# Editing a nanobody against a Bifidobacterium phage protein

The target was a phage minor structural protein from Bifidobacterium, possibly just one domain of it. The binding site was a mostly helical surface where acidic side chains lay beside hydrophobic ones.

Target sequence: MTETLPVWAVILTAVIGSGATGTFTAWILRRFEKPSALERAMRLILFLRLEEINDQQVEDGHVCPIHVKERAEQIYSAYHDLGGNGLGTAMIEDIRDAHIKPDPQ

The binder was a 117-residue nanobody, numbered here straight along the chain rather than by an antibody scheme.

Starting nanobody: EVQLVESGGGLVQPGGSLRLSCVGSGRYFIYLDVGWYRQAPGQEPEFLARITPLGIPSYADSVKGRFTISRDLAKSTVYLQMDYLKPEDTAVYYCNAGKVRWKINAWGQGTQVTVSS

A model of the two together, with the target as the first chain:
Amino acid sequence: MTETLPVWAVILTAVIGSGATGTFTAWILRRFEKPSALERAMRLILFLRLEEINDQQVEDGHVCPIHVKERAEQIYSAYHDLGGNGLGTAMIEDIRDAHIKPDPQ
Amino acid sequence: EVQLVESGGGLVQPGGSLRLSCVGSGRYFIYLDVGWYRQAPGQEPEFLARITPLGIPSYADSVKGRFTISRDLAKSTVYLQMDYLKPEDTAVYYCNAGKVRWKINAWGQGTQVTVSS
Repeated sequence: MTETLPVWAVILTAVIGSGATGTFTAWILRRFEKPSALERAMRLILFLRLEEINDQQVEDGHVCPIHVKERAEQIYSAYHDLGGNGLGTAMIEDIRDAHIKPDPQ
Repeated sequence: EVQLVESGGGLVQPGGSLRLSCVGSGRYFIYLDVGWYRQAPGQEPEFLARITPLGIPSYADSVKGRFTISRDLAKSTVYLQMDYLKPEDTAVYYCNAGKVRWKINAWGQGTQVTVSS
């Protein structure tokens, strides 16, 4: 008996009925699309941050301060949660393998 | 440092296909952009295709639709699949791998591709 309304119809109805929730409704519409440009952009930004850390540790002779390693772990966690893998995983492994460098004074 | 070895060249009939391979040495090859170039005798080198570490390809207009670049990070190998080959594709094909920040610009030895009846 219960055929669900198409997502666009439900959202259209909510938009028509509320001016105060227009931005929330627009956000909802974007959530039901295929993986968005925003999701791909965020994944790319996180990848670029990992790449910078990895590039630097290679330039520094495979050394990395402990606080930078910890930040890289946080970045990688988010990257992986967004479906990133492969090269980003290789980068965090190389960052983990880097020797600990004392922080500059 | 990074060393590159091309393979897969040879003699093929017009309309045929070849797959070139570029095997990179070293732990850091997977972080390099890798491209293919060719040079026929008496001509300037020609860019064909390039692939980023993320696997994003780009192609010269002259080969778009016929050539496909790909990479296998686990095997440290970049491939150039060449389809619908023509006699004008005859050249020495070179693999290049580089990363400006690390001041790396490495070339392979080249592999001969000949397209002839």

All structures and binding changes came from a computational model judging predicted interfaces, and none was measured.

At the start, the nanobody's CDR1 loop lay along the target's Leu87 to Asp97 stretch and also reached its Val58 and His62. CDR2 touched the target's Phe47, while CDR3 faced an acidic run from Glu51 to Glu59. Each mutant was built on the best design so far and compared with it.

Mutant 1 was Tyr28Gln+Arg101Gln. In CDR1, Tyr28 had packed against the target's Val58 and His62, hydrogen bonding to the latter. In CDR3, Arg101 had formed salt bridges with the target's Glu52, Asp55 and Glu59 and a hydrogen bond with its Gln56. Adding these edits was predicted to make binding weaker, and they were dropped. Both glutamines only grazed the target. Losing a positive charge among three carboxylates seemed the likelier cost, though this mutant could not separate the two edits.

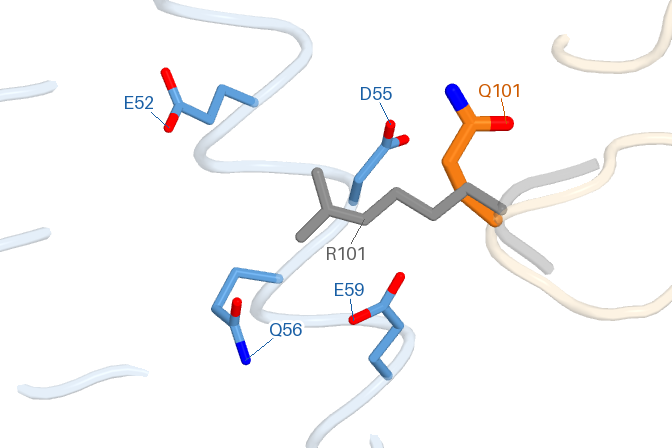
Arg101Gln beside the target's Glu52, Asp55, Gln56 and Glu59, with the old side chain in gray, the new one in orange and target residues in blue. The close-ups each come from a single predicted structure, whose polar contacts are dashed; the text counts only contacts that most of the models share.

Mutant 2 was Tyr28Thr+Trp102Lys. Besides Tyr28, it replaced a CDR3 tryptophan that had rested on the target's Asp55 and Val58 and hydrogen bonded to the Asp55 backbone. The pair was expected to weaken the complex greatly and was not kept. No reliable binding pose emerged. Lysine might seem a good match for an acidic surface, but it lacks tryptophan's broad face, and removing both rings around the target's Val58 may have been too much.

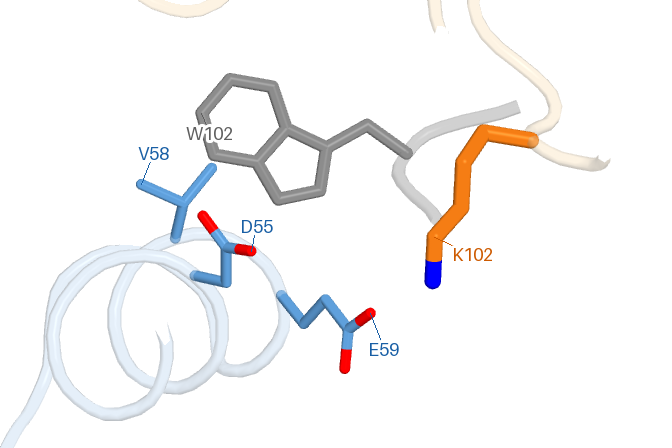
Trp102Lys, overlaid on the earlier design's pose, with the target's Asp55, Val58 and Glu59.

Mutant 3 was Ile30Val+Tyr31Asn, both in CDR1. Ile30 had leaned on the target's Leu87. Tyr31 had packed against the target's Leu87, Met91 and Asp94, with hydrogen bonds to Asp94 and the Ala90 backbone. These substitutions sharply reduced predicted affinity and were discarded. The model could not place the nanobody with confidence. Both replacements were smaller, so they probably left the hydrophobic patch poorly covered.

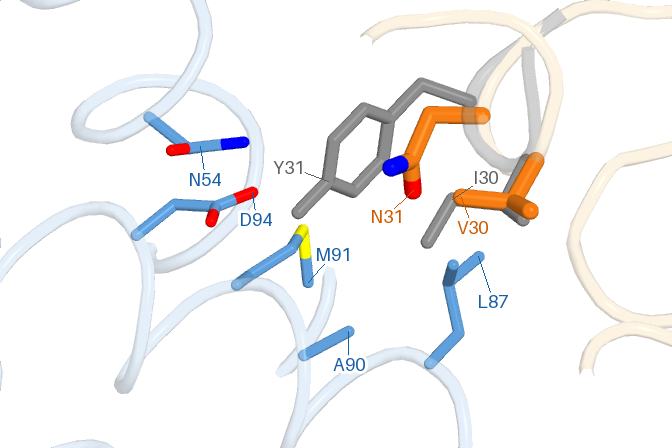
Ile30Val+Tyr31Asn, superposed on the earlier design's pose, with the target's Asn54, Leu87, Ala90, Met91 and Asp94.

Mutant 4 was Pro53Arg+Pro57Thr, both in CDR2. Pro53 had only brushed the target's Leu87, and Pro57 had made no lasting contact. This binder was predicted to be tighter and became the best design so far. Arg53 packed against the target's Leu87 and Glu51 and formed a salt bridge with the glutamate, while the nanobody's framework Leu73 lost its contact with Leu87. Arginine's long stem and charged tip plausibly suited this boundary between greasy and acidic surface. Thr57 stayed clear of the target, but may have contributed through loop shape.

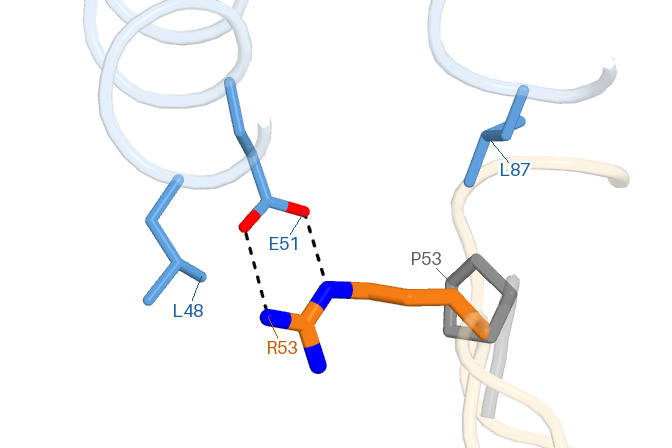
Pro53Arg with the target's Leu48, Glu51 and Leu87.

Mutant 5 was Gly55Glu+Asn105Asp, in CDR2 and CDR3 respectively. Neither original residue had touched the target consistently. Adding the two acids made little difference to predicted binding, so they were not carried forward. They also stayed off the target, which may explain why its acidic surface tolerated them. Elsewhere, the nanobody's Leu73 met the target's Gly86 and its Lys99 paired with the target's Glu51, with no net benefit.

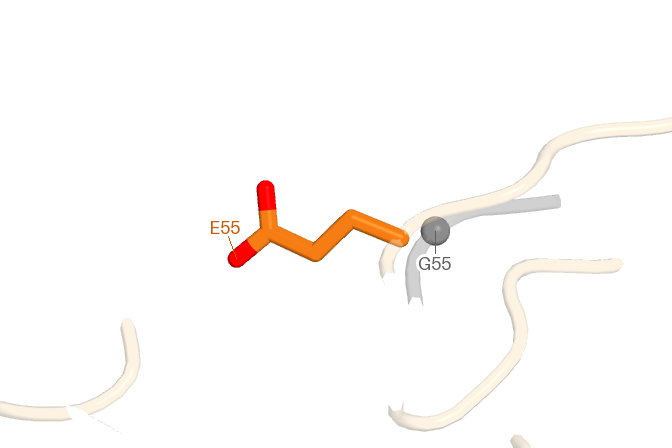
Gly55Glu, with no target residue near enough to draw.

Mutant 6 was Arg101Lys+Trp102Tyr. It made conservative swaps at the arginine that bridged three target acids and the tryptophan that covered the target's Asp55 and Val58. The edits were expected to weaken the complex and were set aside. Tyr102 kept similar packing, but Lys101 held only the salt bridge to the target's Asp55, and the nanobody's Tyr28 slipped off the target's His62. Charge alone may not have sufficed at 101, since arginine's wide guanidinium group can engage more partners than lysine's amine. The smaller ring at 102 could also have mattered.

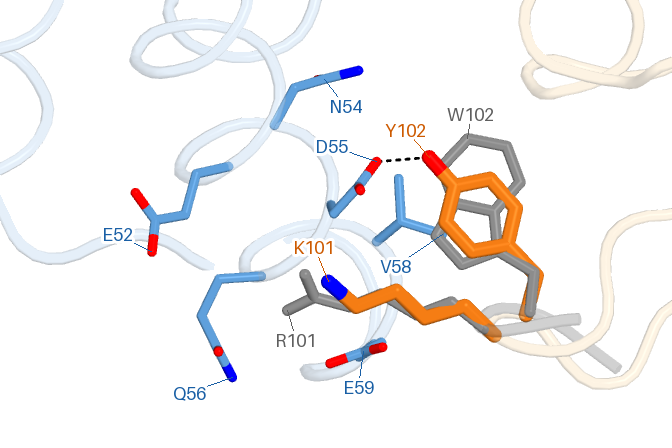
Arg101Lys+Trp102Tyr with the target's Glu52, Asn54, Asp55, Gln56, Val58 and Glu59.

Mutant 7 was Arg53Lys alone. The arginine had packed against the target's Glu51 and Leu87 and formed a salt bridge with Glu51. The substitution lowered predicted affinity, so arginine stayed. Lysine preserved the salt bridge and the Leu87 contact but no longer packed against the glutamate. That suggested arginine's size and flat tip counted along with its charge.

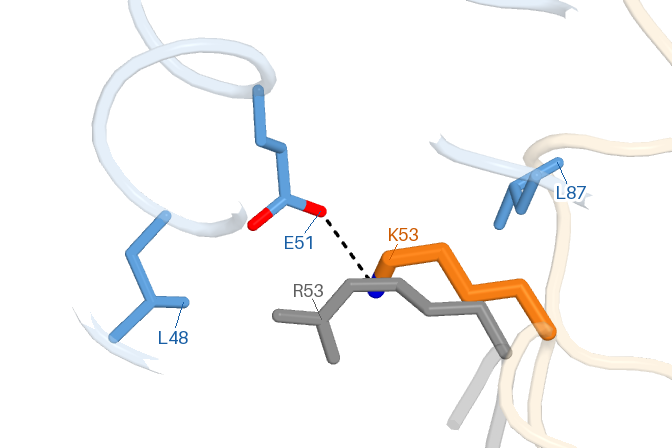
Arg53Lys with the target's Leu48, Glu51 and Leu87.

Mutant 8 was Tyr31Gln alone. The tyrosine had covered the target's Leu87 and Met91 and hydrogen bonded to its Asp94 and Ala90 backbone. The model rated this binder much looser than the best design so far, and the edit was rejected. Gln31 still touched Leu87 and Met91 and bonded to Asp94, trading the Ala90 bond for one to the target's Asn54. The contacts alone hardly explained so large a loss. A rigid aromatic ring probably filled this spot better than a thin, flexible amide.

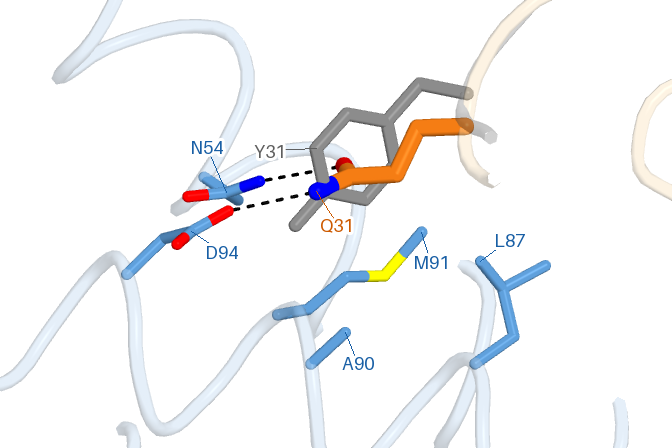
Tyr31Gln with the target's Asn54, Leu87, Ala90, Met91 and Asp94.

Mutant 9 was Ile30Leu+Leu54Ile. Ile30 had rested on the target's Leu87, and CDR2's Leu54 on its Phe47. Swapping these isomers was predicted to make binding weaker, and neither swap was kept. Ile54 still packed against Phe47, whereas Leu30 only skimmed the target's Leu87 and Ala90. The visible loss was at position 30, hinting that side-chain branching mattered there, though the edit at 54 could have shared the cost.

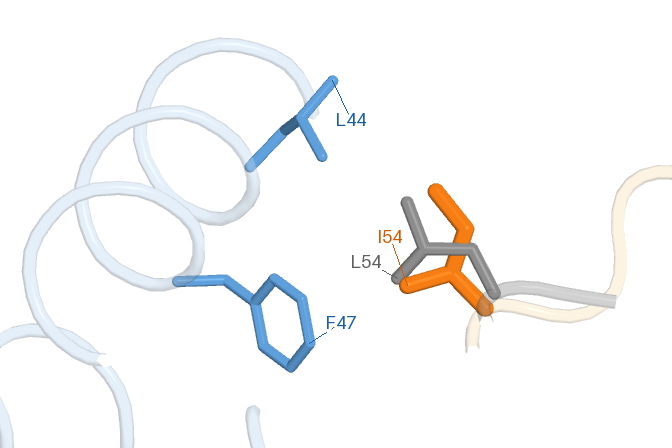
Leu54Ile with the target's Leu44 and Phe47.

Mutant 10 was Thr52Asp+Ile56Leu, at two CDR2 positions that had no regular contact with the target. The edits were expected to leave the complex about as stable as before and were not adopted. Neither new side chain engaged the target, consistent with some freedom at these positions.

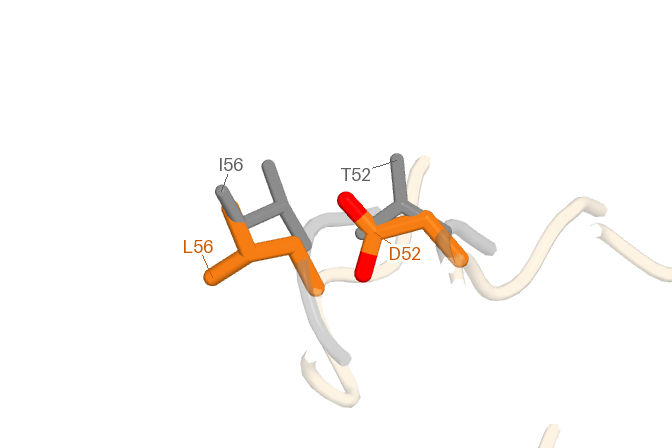
Thr52Asp+Ile56Leu, with no target residue within drawing range.

Mutant 11 was Tyr28Gln by itself, replacing the ring that had packed against the target's Val58 and His62 and hydrogen bonded to His62. The substitution enhanced predicted affinity, making this the best design so far. Gln28 touched those residues only lightly, but the nanobody's neighboring Arg27 gained a hydrogen bond to the target's Ala90 backbone. Removing the ring may have let CDR1 settle more favorably. The result also pointed to Arg101Gln as the liability in mutant 1, although CDR2 had changed since then.

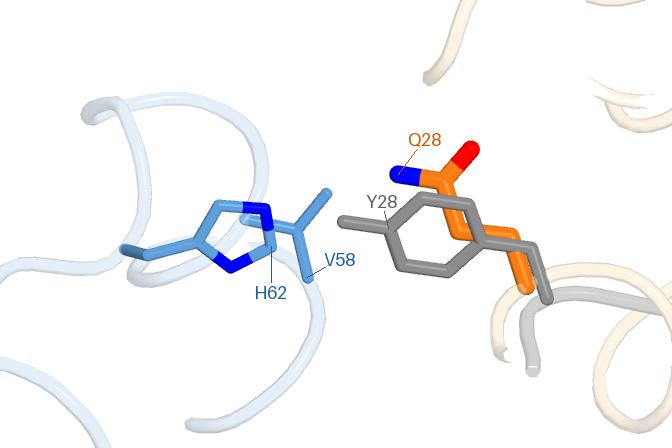
Tyr28Gln with the target's Val58 and His62.

Mutant 12 was Ile30Phe+Trp102His. Ile30 had contacted the target's Leu87, and Trp102 its Asp55 and Val58. Predicted binding came out far looser, and the mutant was abandoned. His102 kept the tryptophan's partners, but Phe30 sat on the target's Ala90 instead of Leu87. The nanobody's Tyr31 also lost Leu87, and its Arg27 lost the Ala90 backbone bond despite gaining other contacts. The bulky phenylalanine may have displaced CDR1, with the smaller ring at 102 possibly adding to the loss.

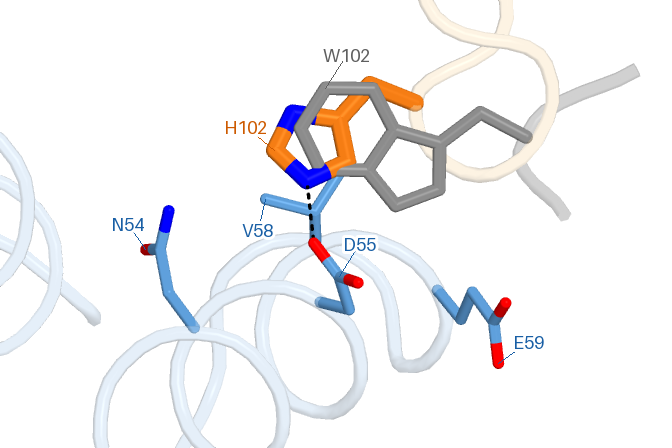
Trp102His with the target's Asn54, Asp55, Val58 and Glu59.

Mutant 13 was Leu54Met+Arg101Trp. Leu54 had packed against the target's Phe47, and Arg101 had tied together its Glu52, Asp55, Gln56 and Glu59. Adding these edits was predicted to make binding much weaker, so both were dropped. No trustworthy pose was found. A large neutral ring could not replace the salt bridges, which made Arg101Trp the stronger suspect, though Leu54Met was not tested alone.

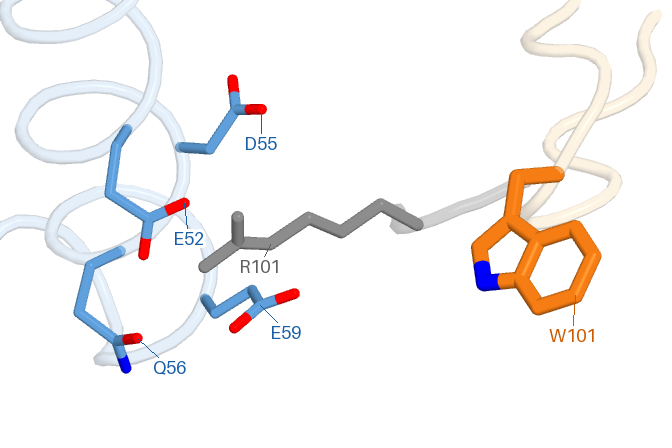
Arg101Trp, placed on the earlier design's pose, with the target's Glu52, Asp55, Gln56 and Glu59.

Mutant 14 was Ile30Asp+Tyr31Leu. Both original residues had packed against the target's Leu87. Tyr31 had also covered its Met91 and hydrogen bonded to its Asp94 and the Ala90 and Met91 backbones. The pair was expected to weaken the complex severely and went no further. The binding pose was uncertain. Aspartate would have put a charge against a hydrophobic patch, while leucine offered neither ring nor hydroxyl.

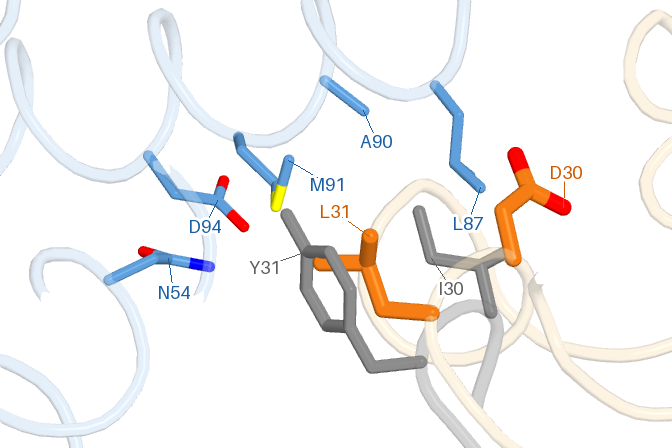
Ile30Asp+Tyr31Leu with the target's Asn54, Leu87, Ala90, Met91 and Asp94.

Mutant 15 was Tyr31Leu+Arg101His. It replaced the tyrosine on the target's Leu87 and Met91 and the arginine in its acidic cluster. These substitutions greatly reduced predicted affinity and were left behind. Again the model found no convincing pose. Histidine is shorter than arginine and mostly uncharged at neutral pH, so both the polar and hydrophobic sides of the interface probably suffered.

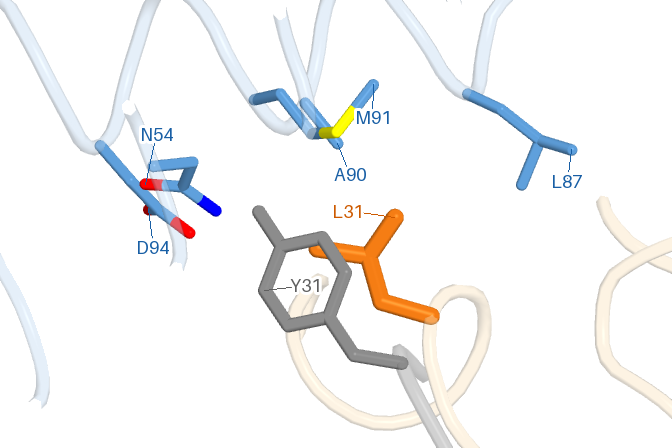
Tyr31Leu with the target's Asn54, Leu87, Ala90, Met91 and Asp94.

Mutant 16 was Thr52Asp+Gly55Glu, at two CDR2 positions that had made no stable target contact. This binder was predicted to be tighter than the best design so far and took its place. Neither acid settled against the target, but between them the nanobody's Arg53 gained packing on the target's Phe47, and its Leu54 reached the target's Leu44. Each edit had appeared earlier in a roughly neutral pair. The gain therefore probably came indirectly, from a loop adjustment that needed this combination or this background.

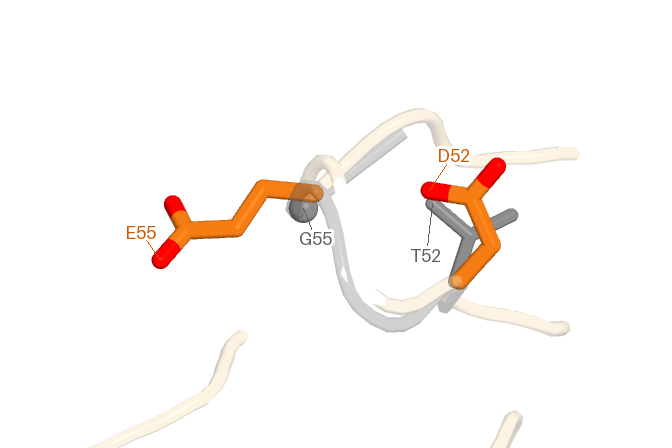
Thr52Asp+Gly55Glu, with no target residue close enough to show.

Mutant 16 was the best design overall, carrying Tyr28Gln+Thr52Asp+Pro53Arg+Gly55Glu+Pro57Thr. It was predicted to bind far better than the starting nanobody, with a confidently modelled interface.

Final nanobody: EVQLVESGGGLVQPGGSLRLSCVGSGRQFIYLDVGWYRQAPGQEPEFLARIDRLEITSYADSVKGRFTISRDLAKSTVYLQMDYLKPEDTAVYYCNAGKVRWKINAWGQGTQVTVSS

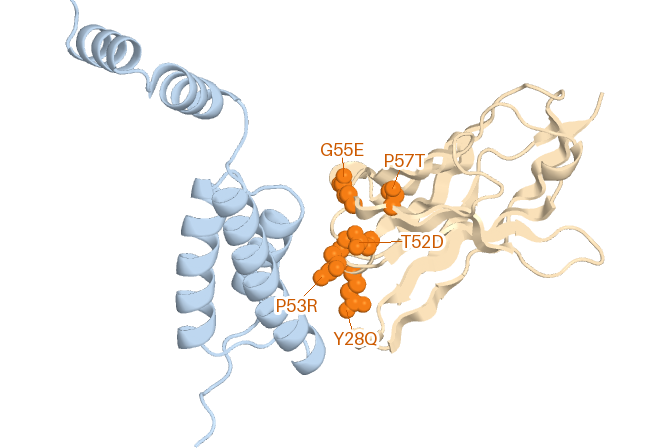
The whole final complex, with the target in pale blue, the nanobody in pale orange and side chains that differ from the start as orange spheres.

For this target, the predictions favored positive side chains facing the acids and well-fitted nonpolar ones beside them. The nanobody's Arg101 engaged the target's Glu52, Asp55 and Glu59, and its Arg53 spanned the target's Glu51, Phe47 and Leu87. Lysine fell short at 53, and every mutant that replaced Arg101 fared worse, though always with a second edit present. The binder's Arg27 and Lys99 added salt bridges, to the target's Glu93 and Asp94 and to its Asp55 respectively.

On the hydrophobic patches, the predictions favored tyrosine at binder position 31, where ring and hydroxyl met the target's Leu87, Met91 and Asp94. They also favored keeping Ile30 on the target's Leu87, Leu54 on its Leu44 and Phe47, and Trp102 on its Asp55 and Val58, although those three were only changed in pairs. The edits to avoid were those that removed the ring at 31, gave up either arginine at 53 or 101, or disturbed the packing around the target's Leu87. Room for predicted gains lay in CDR2 and at position 28, where glutamine beat tyrosine despite touching the target less.